Substitutions in a minibinder against methionine--tRNA ligase

The starting design is a 78-residue minibinder that lays the face of a β-sheet against methionine--tRNA ligase.

Target sequence: MEYVDFQTFSKIDLRVGKIIEAEDVPNSRKLIKVIVDLGPLGKRQILSGIKKWYRPEELVGKTVVVVANLKPKKMANLESQGMILMAEEKEGEKPVFIAPIEPVAPGSKIY

Starting binder sequence: NPIESAEVVDQLGVVAITVILKEPLSKADIAELAADLNTAARAAKGNDIELYIEIEQDGKTITVTYGADTNSPSVEEQ

Co-folded model of the target and the binder:
Amino acid sequence: MEYVDFQTFSKIDLRVGKIIEAEDVPNSRKLIKVIVDLGPLGKRQILSGIKKWYRPEELVGKTVVVVANLKPKKMANLESQGMILMAEEKEGEKPVFIAPIEPVAPGSKIY
Amino acid sequence: NPIESAEVVDQLGVVAITVILKEPLSKADIAELAADLNTAARAAKGNDIELYIEIEQDGKTITVTYGADTNSPSVEEQ
């Protein structure tokens, strides 16, 4: 097990977000494109490999946790501007979203 | 080895690789590099992945894409 110090952890900008739009990505078996509202930080386009388990219509309105300062990546002719955290109990099983236990505003800092 | 450094992000079988080259490569050498990366990625992670390779050279970004279970890339330059 490798330890991480607090300075390393604190470099990661984690935010609460709300999915406000979602659609399948053309020519991809894995990607769904979402627009996530991060409140004061604005909106982010994020590509997530969840198509096997989720349909776009069930994603809109979900509260999620976002890595807000991940370097953008180009995938499927689109840009992904962050990463949505997922929990997986067992490899290959349905990943689930992580959210605050109690409601907080989009853009709230996570630490 | 033409690669100076590489960053790999892998989540849920979507693999994104950003490659920094020591020197610019020809189109043919880029294709060969991408094919080698595709082979290595599928050997390490299985064939049920989507692979996106981003190479920056000469002020441009070249993106090479390998879909699930395919060795036929699509290539784009921006």
């Amino acid at each position: 097990m490798e330890y991480v110090d607090f300075q390393t952890f604190s470099k990661i900008d984690l935010r609460v977000g709300k999915i406000i739009e979602a659609e399948d990505v053309p020519n991809s078996r894995k990607l769904i494109k979402v627009i996530v509202d991060l409140g004061p930080l604005g909106k982010r386009q994020i590509l997530s490999g969840i198509k096997k388990w989720y349909r776009p219509e069930e994603l809109v309105g979900k509260t999620v946790v976002v890595v807000a300062n991940l370097k953008p990546k180009k995938m499927a002719n689109l840009e992904s501007q962050g990463m949505i955290l997922m929990a997986e109990e067992k490899e290959g099983e349905k990943p689930v979203f992580i959210a605050p236990i109690e409601p907080v505003a989009p853009g709230s800092k996570i630490y | 080895n033409p690669i100076e450094s590489a960053e790999v992000v892998d989540q849920l079988g979507v693999v994104a690789i950003t490659v920094i080259l020591k020197e610019p490569l020809s189109k043919a050498d880029i294709a060969e590099l991408a094919a080698d990366l595709n082979t290595a990625a599928r050997a390490a992670k299985g064939n049920d992945i989507e692979l996106y390779i981003e190479i920056e050279q000469d002020g441009k970004t070249i993106t090479v894409t390998y879909g699930a279970d395919t060795n036929s890339p699509s290539v784009e330059e921006q």

At one side of the site, binder E50 hydrogen-bonds to target S28 and the backbone of R29 and K30, while binder D48 forms a salt bridge with K30. In the middle, binder V14, A16 and Y52 together cover target K30, L31, K73, M75 and A76. Binder E7 and T18 make polar contacts with target K73, and binder Q11 and L12 reach target M83, I84, G49 and P95. The binder's last strand hydrogen-bonds to target K74 and N77.

All structures and binding effects here are computed, and none is measured. Each mutant is built on and compared with the template, the best design so far, and all substitutions are in the binder.

G13W+A16W+E50N+E54W ranks far lower than the starting design, which remains the template. No reliable binding pose is predicted. Tryptophan may not fit where A16 sits against target K73 and M75, and asparagine lacks the reach and charge that E50 brings to the target's S28–K30 loop. With simultaneous changes, the cause cannot be singled out.

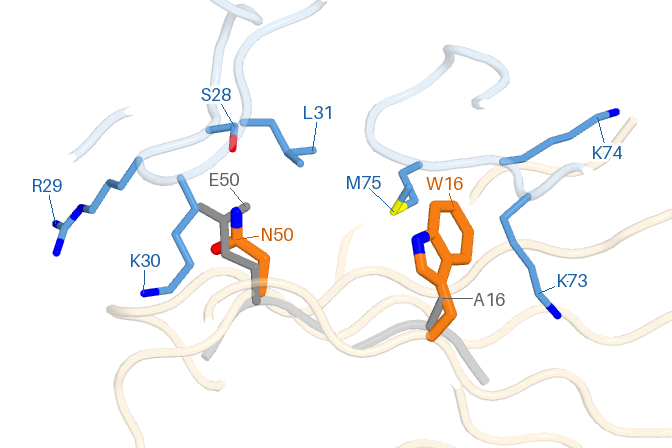
E50N and A16W laid onto the template's pose near target S28–L31 and K73–M75, with old side chains gray, new ones orange and target residues blue. In every panel, a dashed line is a polar contact in that particular model; the text goes by what most predictions agree on, which may be fewer bonds.

V9M+T63L ranks higher and becomes the template. On the first strand, V9 only grazed target K73, whereas the longer methionine lies against both K73 and M75. On the fourth, T63 had no lasting contact, and leucine now rests on target K74. Lysine's hydrocarbon stem offers a nonpolar surface, so either substitution or both may help by covering it.

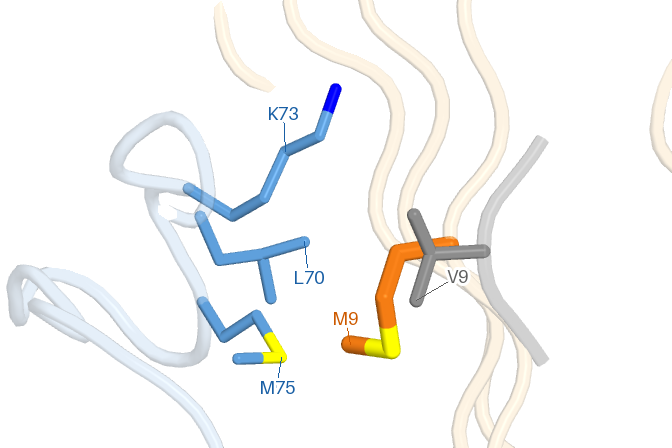
V9M beside target L70, K73 and M75.

A16R+E54L+E76A ranks far lower and is set aside. The prediction settles on no dependable pose. Arginine puts a long, positive side chain in the small space by target K73 and M75, a plausible source of crowding and repulsion. The mutant also removes the acid of E54 beside target K74 and the group with which E76 hydrogen-bonds to target N77.

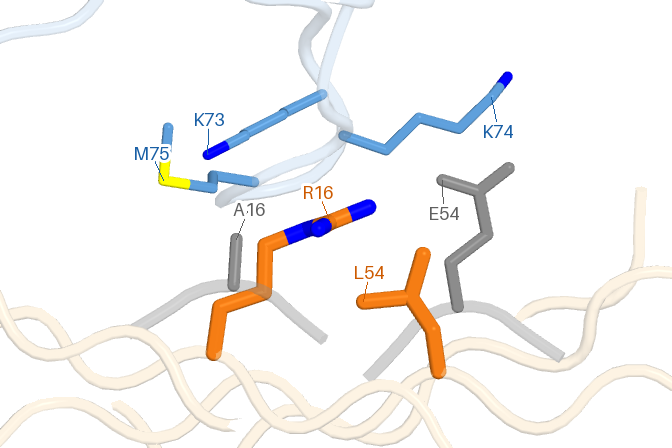
A16R and E54L with target K73, K74 and M75.

With L12F+E50Q+A68R, the design ranks far lower, and the template stays. Phenylalanine keeps the loop contacts of L12 with target G49 and P95 and adds I50, W53 and M86. Glutamine, however, loses the hydrogen bonds of E50 and only skims target R29 and K30, while R68 presses its positive charge close to R29. These changes probably outweigh the broader packing and a new backbone hydrogen bond from binder I49 to target R29.

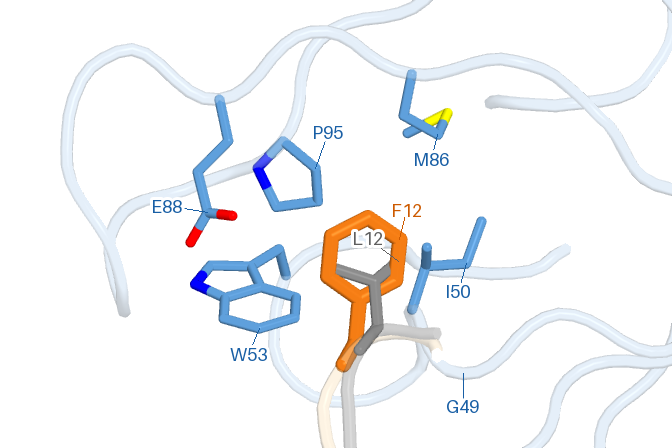
L12F among target G49, I50, W53, M86, E88 and P95.

E7D+M9R+L12V ranks lower and is not kept. In the template, E7 pairs with both target K71 and K73, but the shorter aspartate bridges only to K73. R9 reaches target L70 and the K71 backbone and still touches K73, yet gives up M75 and adds positive charge among lysines. V12 trades target P95 for W53. Lost nonpolar contact with M75 and P95 may be part of the cost.

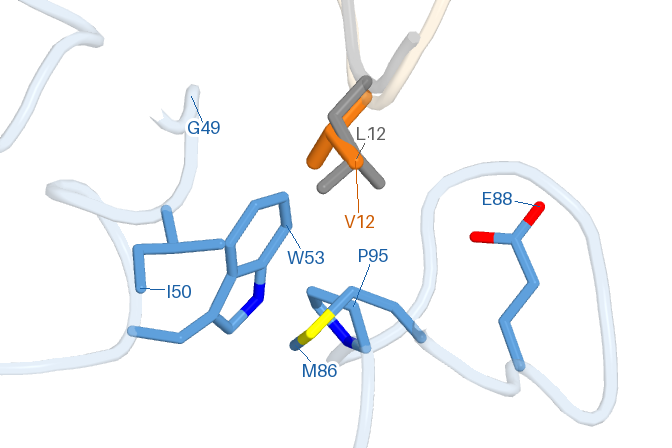
L12V with target G49, I50, W53, M86, E88 and P95.

Q11R+E50N+A68R ranks far lower, leaving the template in place. Its position on the target is uncertain, so only the old contacts offer clues. Q11 lay on target M83 and hydrogen-bonded to the I84 backbone, and E50 held the S28–K30 loop. Removing that acid while adding arginine near target R29 likely makes a poor match for this basic loop.

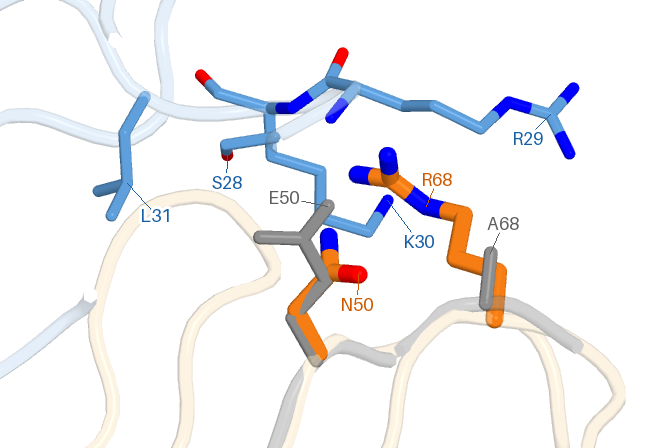
E50N and A68R overlaid on the template's pose at target S28, R29, K30 and L31.

The mutant E54K+A68I+D69L ranks lower and is dropped. I68 makes fuller contact with target R29 and K30 than alanine did, but K54 leaves target K74 and L69 loses the faint touch of D69 on R29. Binder E7 also stops packing against target K73, and T18 loses its hydrogen bond there. Removing two acids and adding a lysine probably works against such a positive surface.

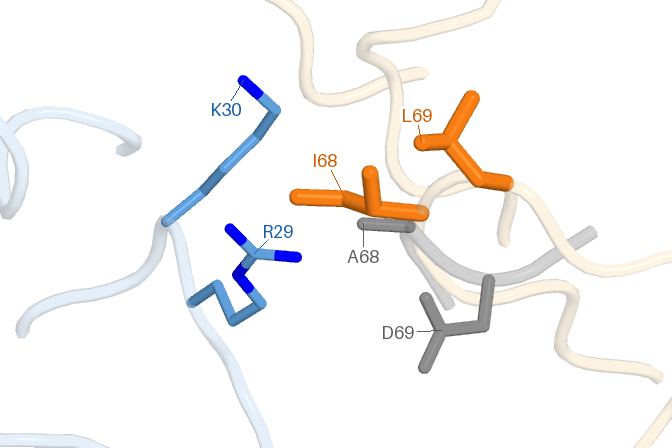
A68I and D69L next to target R29 and K30.

L12I+T18D+I49H+E50D also ranks lower and is not carried forward. D18 turns a hydrogen bond with target K73 into a salt bridge, but binder E7 loses its own bridge to that lysine and M9 comes off target M75. I12 shifts from target G49 toward W53 and M86, and H49 stays marginal to K30. D50 still hydrogen-bonds to target S28 but no longer to the R29 and K30 backbone, suggesting that length matters here as well as charge.

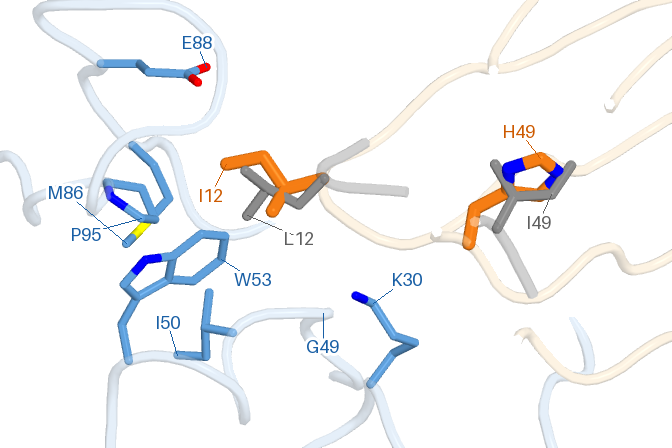
L12I and I49H with target K30, G49, I50, W53, M86, E88 and P95.

E7L+G13Y+V14A ranks far lower, so the template is unchanged. No convincing complex emerges. Leucine cannot form the salt bridges of E7 with target K71 and K73, and alanine offers less surface than V14 to target K30 and L31. Tyrosine could also strain the loop at G13, since glycine allows backbone angles that other residues resist.

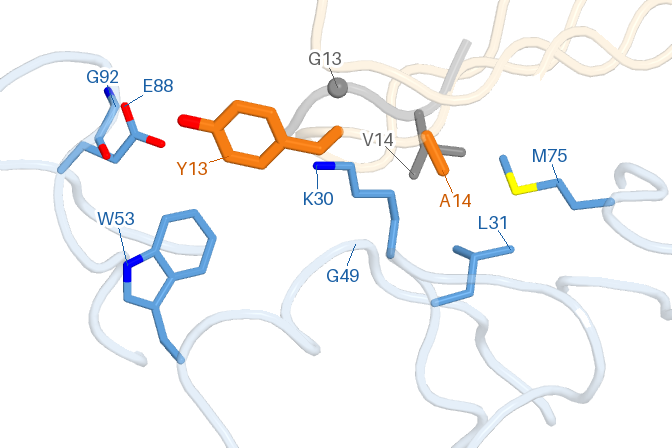
G13Y and V14A near target K30, L31, G49, W53, M75, E88 and G92.

E7D+Q11H+T39V+E76T ranks higher and is adopted as the template. D7 keeps the salt bridge to target K73 but not K71. H11 stays on target M83 without the hydrogen bond to I84, T76 preserves the hydrogen bond to target N77, and V39 is on the helix, away from the interface. The contacts do not explain the gain. E7D has now appeared in both a lower and a higher mutant, so its own effect is unresolved.

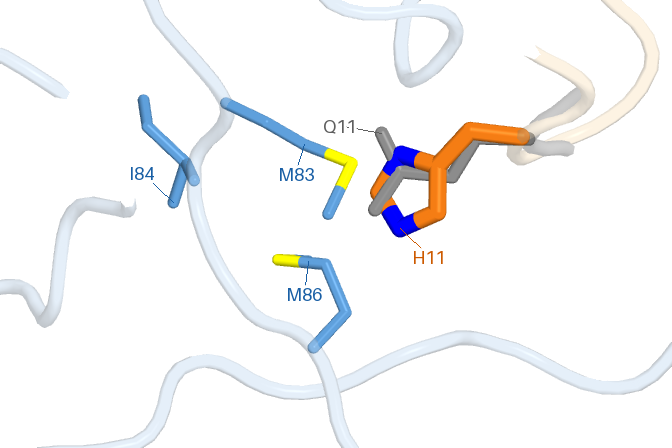
Q11H beside target M83, I84 and M86.

A6I+T61S+S72D ranks about level with the template and is not kept. Positions 6 and 72 make no sustained target contact before or after, and position 61 only brushes target K74 as either threonine or serine. Binder E54 gains a salt bridge to K74, with no evident benefit overall.

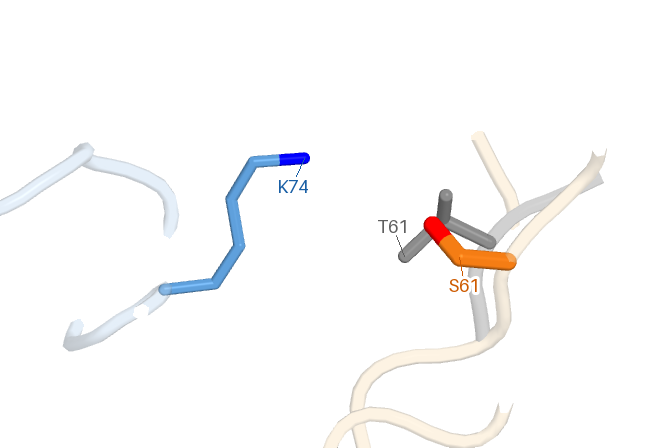
T61S next to target K74.

D10A+E23D+T65S ranks higher and takes over as the template. None of these positions holds a steady contact with the target in either form. Elsewhere, binder D48 gains a salt bridge to target R29 and Q78 loses its hydrogen bond to target K74. An indirect effect on the binder's shape or seating is possible, but the contacts leave the reason open.

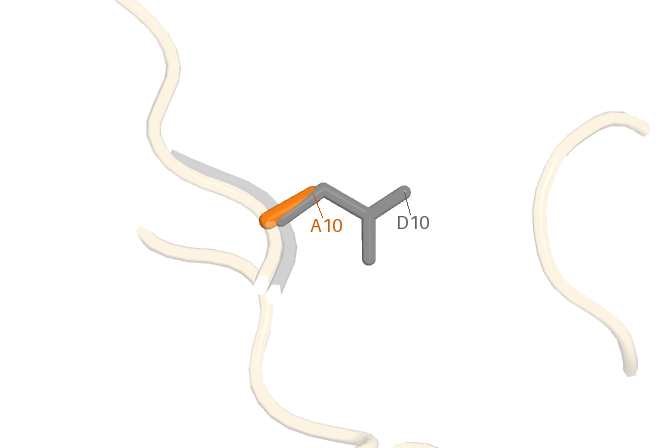
D10A, with no target residue close enough to be drawn.

For V8I+E50R+Q78E, the design ranks far lower and is discarded. The pose cannot be predicted with confidence. V8 and Q78 were only at the fringes of target K73 and K74, which makes E50R the likeliest cause. It replaces an acid that accepts hydrogen bonds from the target backbone with a donor that shares the charge of R29 and K30.

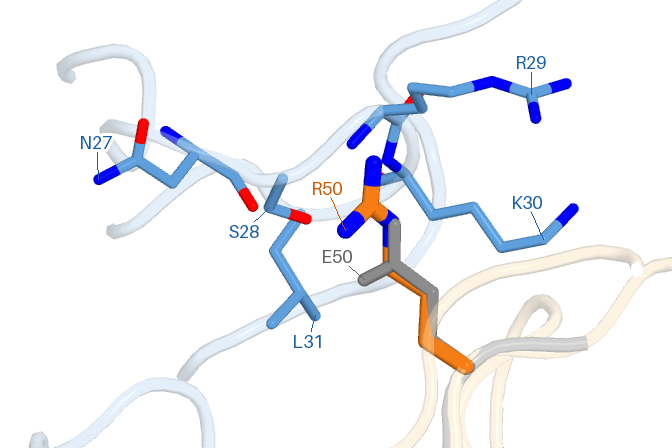
E50R superimposed on the template's pose at target N27, S28, R29, K30 and L31.

R42K+I49V+E56K ranks higher and becomes the template. Positions 42 and 56 stay clear of the target, and V49 grazes target K30 much as isoleucine did. The new contacts come from unchanged binder A68, which now rests on target N27 and uses its backbone to hydrogen-bond with the N27 backbone and with R29. Binder D48 loses its bridge to R29. Closer seating of the A68 loop may explain the gain, though no single substitution can be credited.

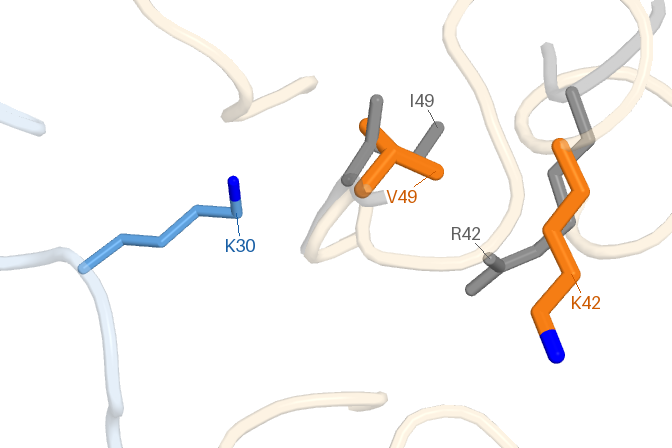
I49V and R42K, with target K30.

D48P+E50V+Y52F ranks far lower and is left behind. It yields no trustworthy pose. Proline removes the salt bridge from D48 to target K30, and valine cannot make the side-chain hydrogen bonds of E50. Phenylalanine keeps the ring that Y52 lays on target L31, M75 and A76, so the lost acids are the stronger suspects.

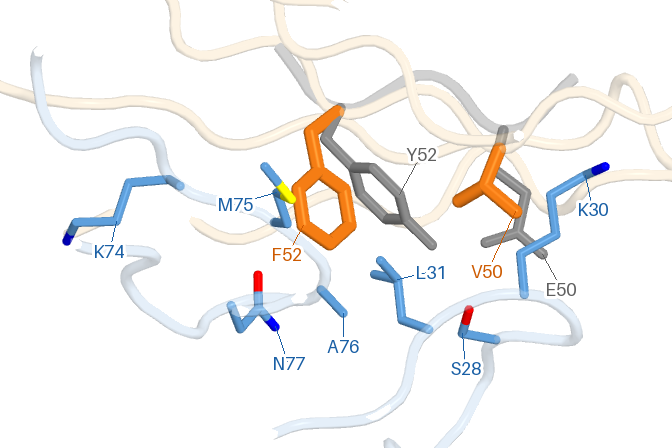
Y52F and E50V placed on the template's pose among target S28, K30, L31, K74, M75, A76 and N77.

G13W+A68R+T70Y ranks far lower, and the template stands. W13 gains contact with target K30 and W53, but R68 loses the backbone hydrogen bonds and the packing on target N27 and S28 that alanine had, keeping only a glancing touch on R29. Y70 has no stable contact, and binder T76 loses its hydrogen bond to target N77. Arginine's bulk and charge plausibly push this loop away.

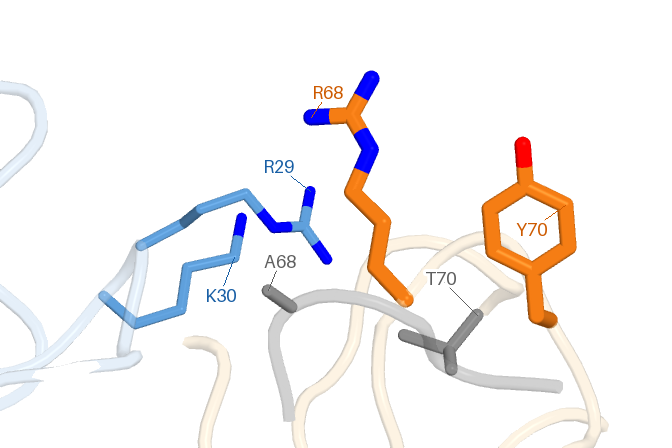
A68R and T70Y near target R29 and K30, with the template binder laid onto the mutant's pose.

The best design is therefore the template reached with R42K+I49V+E56K, which also carries V9M+T63L, E7D+Q11H+T39V+E76T and D10A+E23D+T65S. It ranks far higher than the starting design, and its interface is predicted with confidence.

Final binder sequence: NPIESADVMAHLGVVAITVILKDPLSKADIAELAADLNVAAKAAKGNDVELYIEIKQDGKTILVSYGADTNSPSVTEQ

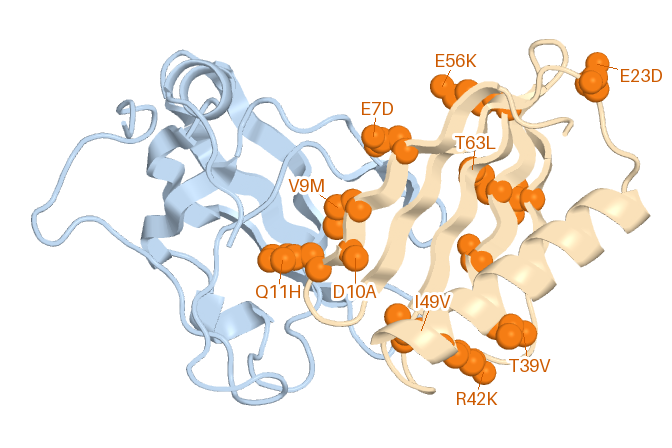
The whole final complex, with the target pale blue, the binder pale orange and side chains that differ from the start as orange spheres.

The predictions favor a binder that meets this basic site with well-placed acids and covers its nonpolar patches. Glutamate at binder position 50 has the most consistent support: it holds target S28 and the R29–K30 backbone, and every mutant replacing it ranks lower, though each carries other changes. Acids at binder positions 48 and 7 pair with target K30 and K73. Binder V14 and Y52 cover target L31, with Y52 extending over M75 and A76, while M9 and L63 supply nonpolar side chains along target K73, M75 and K74. At the edges, the favored design has binder L12 on target G49 and P95, H11 on target M83, E54 by target K74, and a hydrogen-bonding side chain at position 76 for target N77.

The predictions also favor small residues at binder G13, A16 and A68, the last lying close enough to bond to the target through its backbone. The changes to avoid appear to be bulk at those positions, positive charge facing target R29, K30, K73 or K74, and any extra packing that comes at the expense of the hydrogen bonds to the target's N27–K30 loop.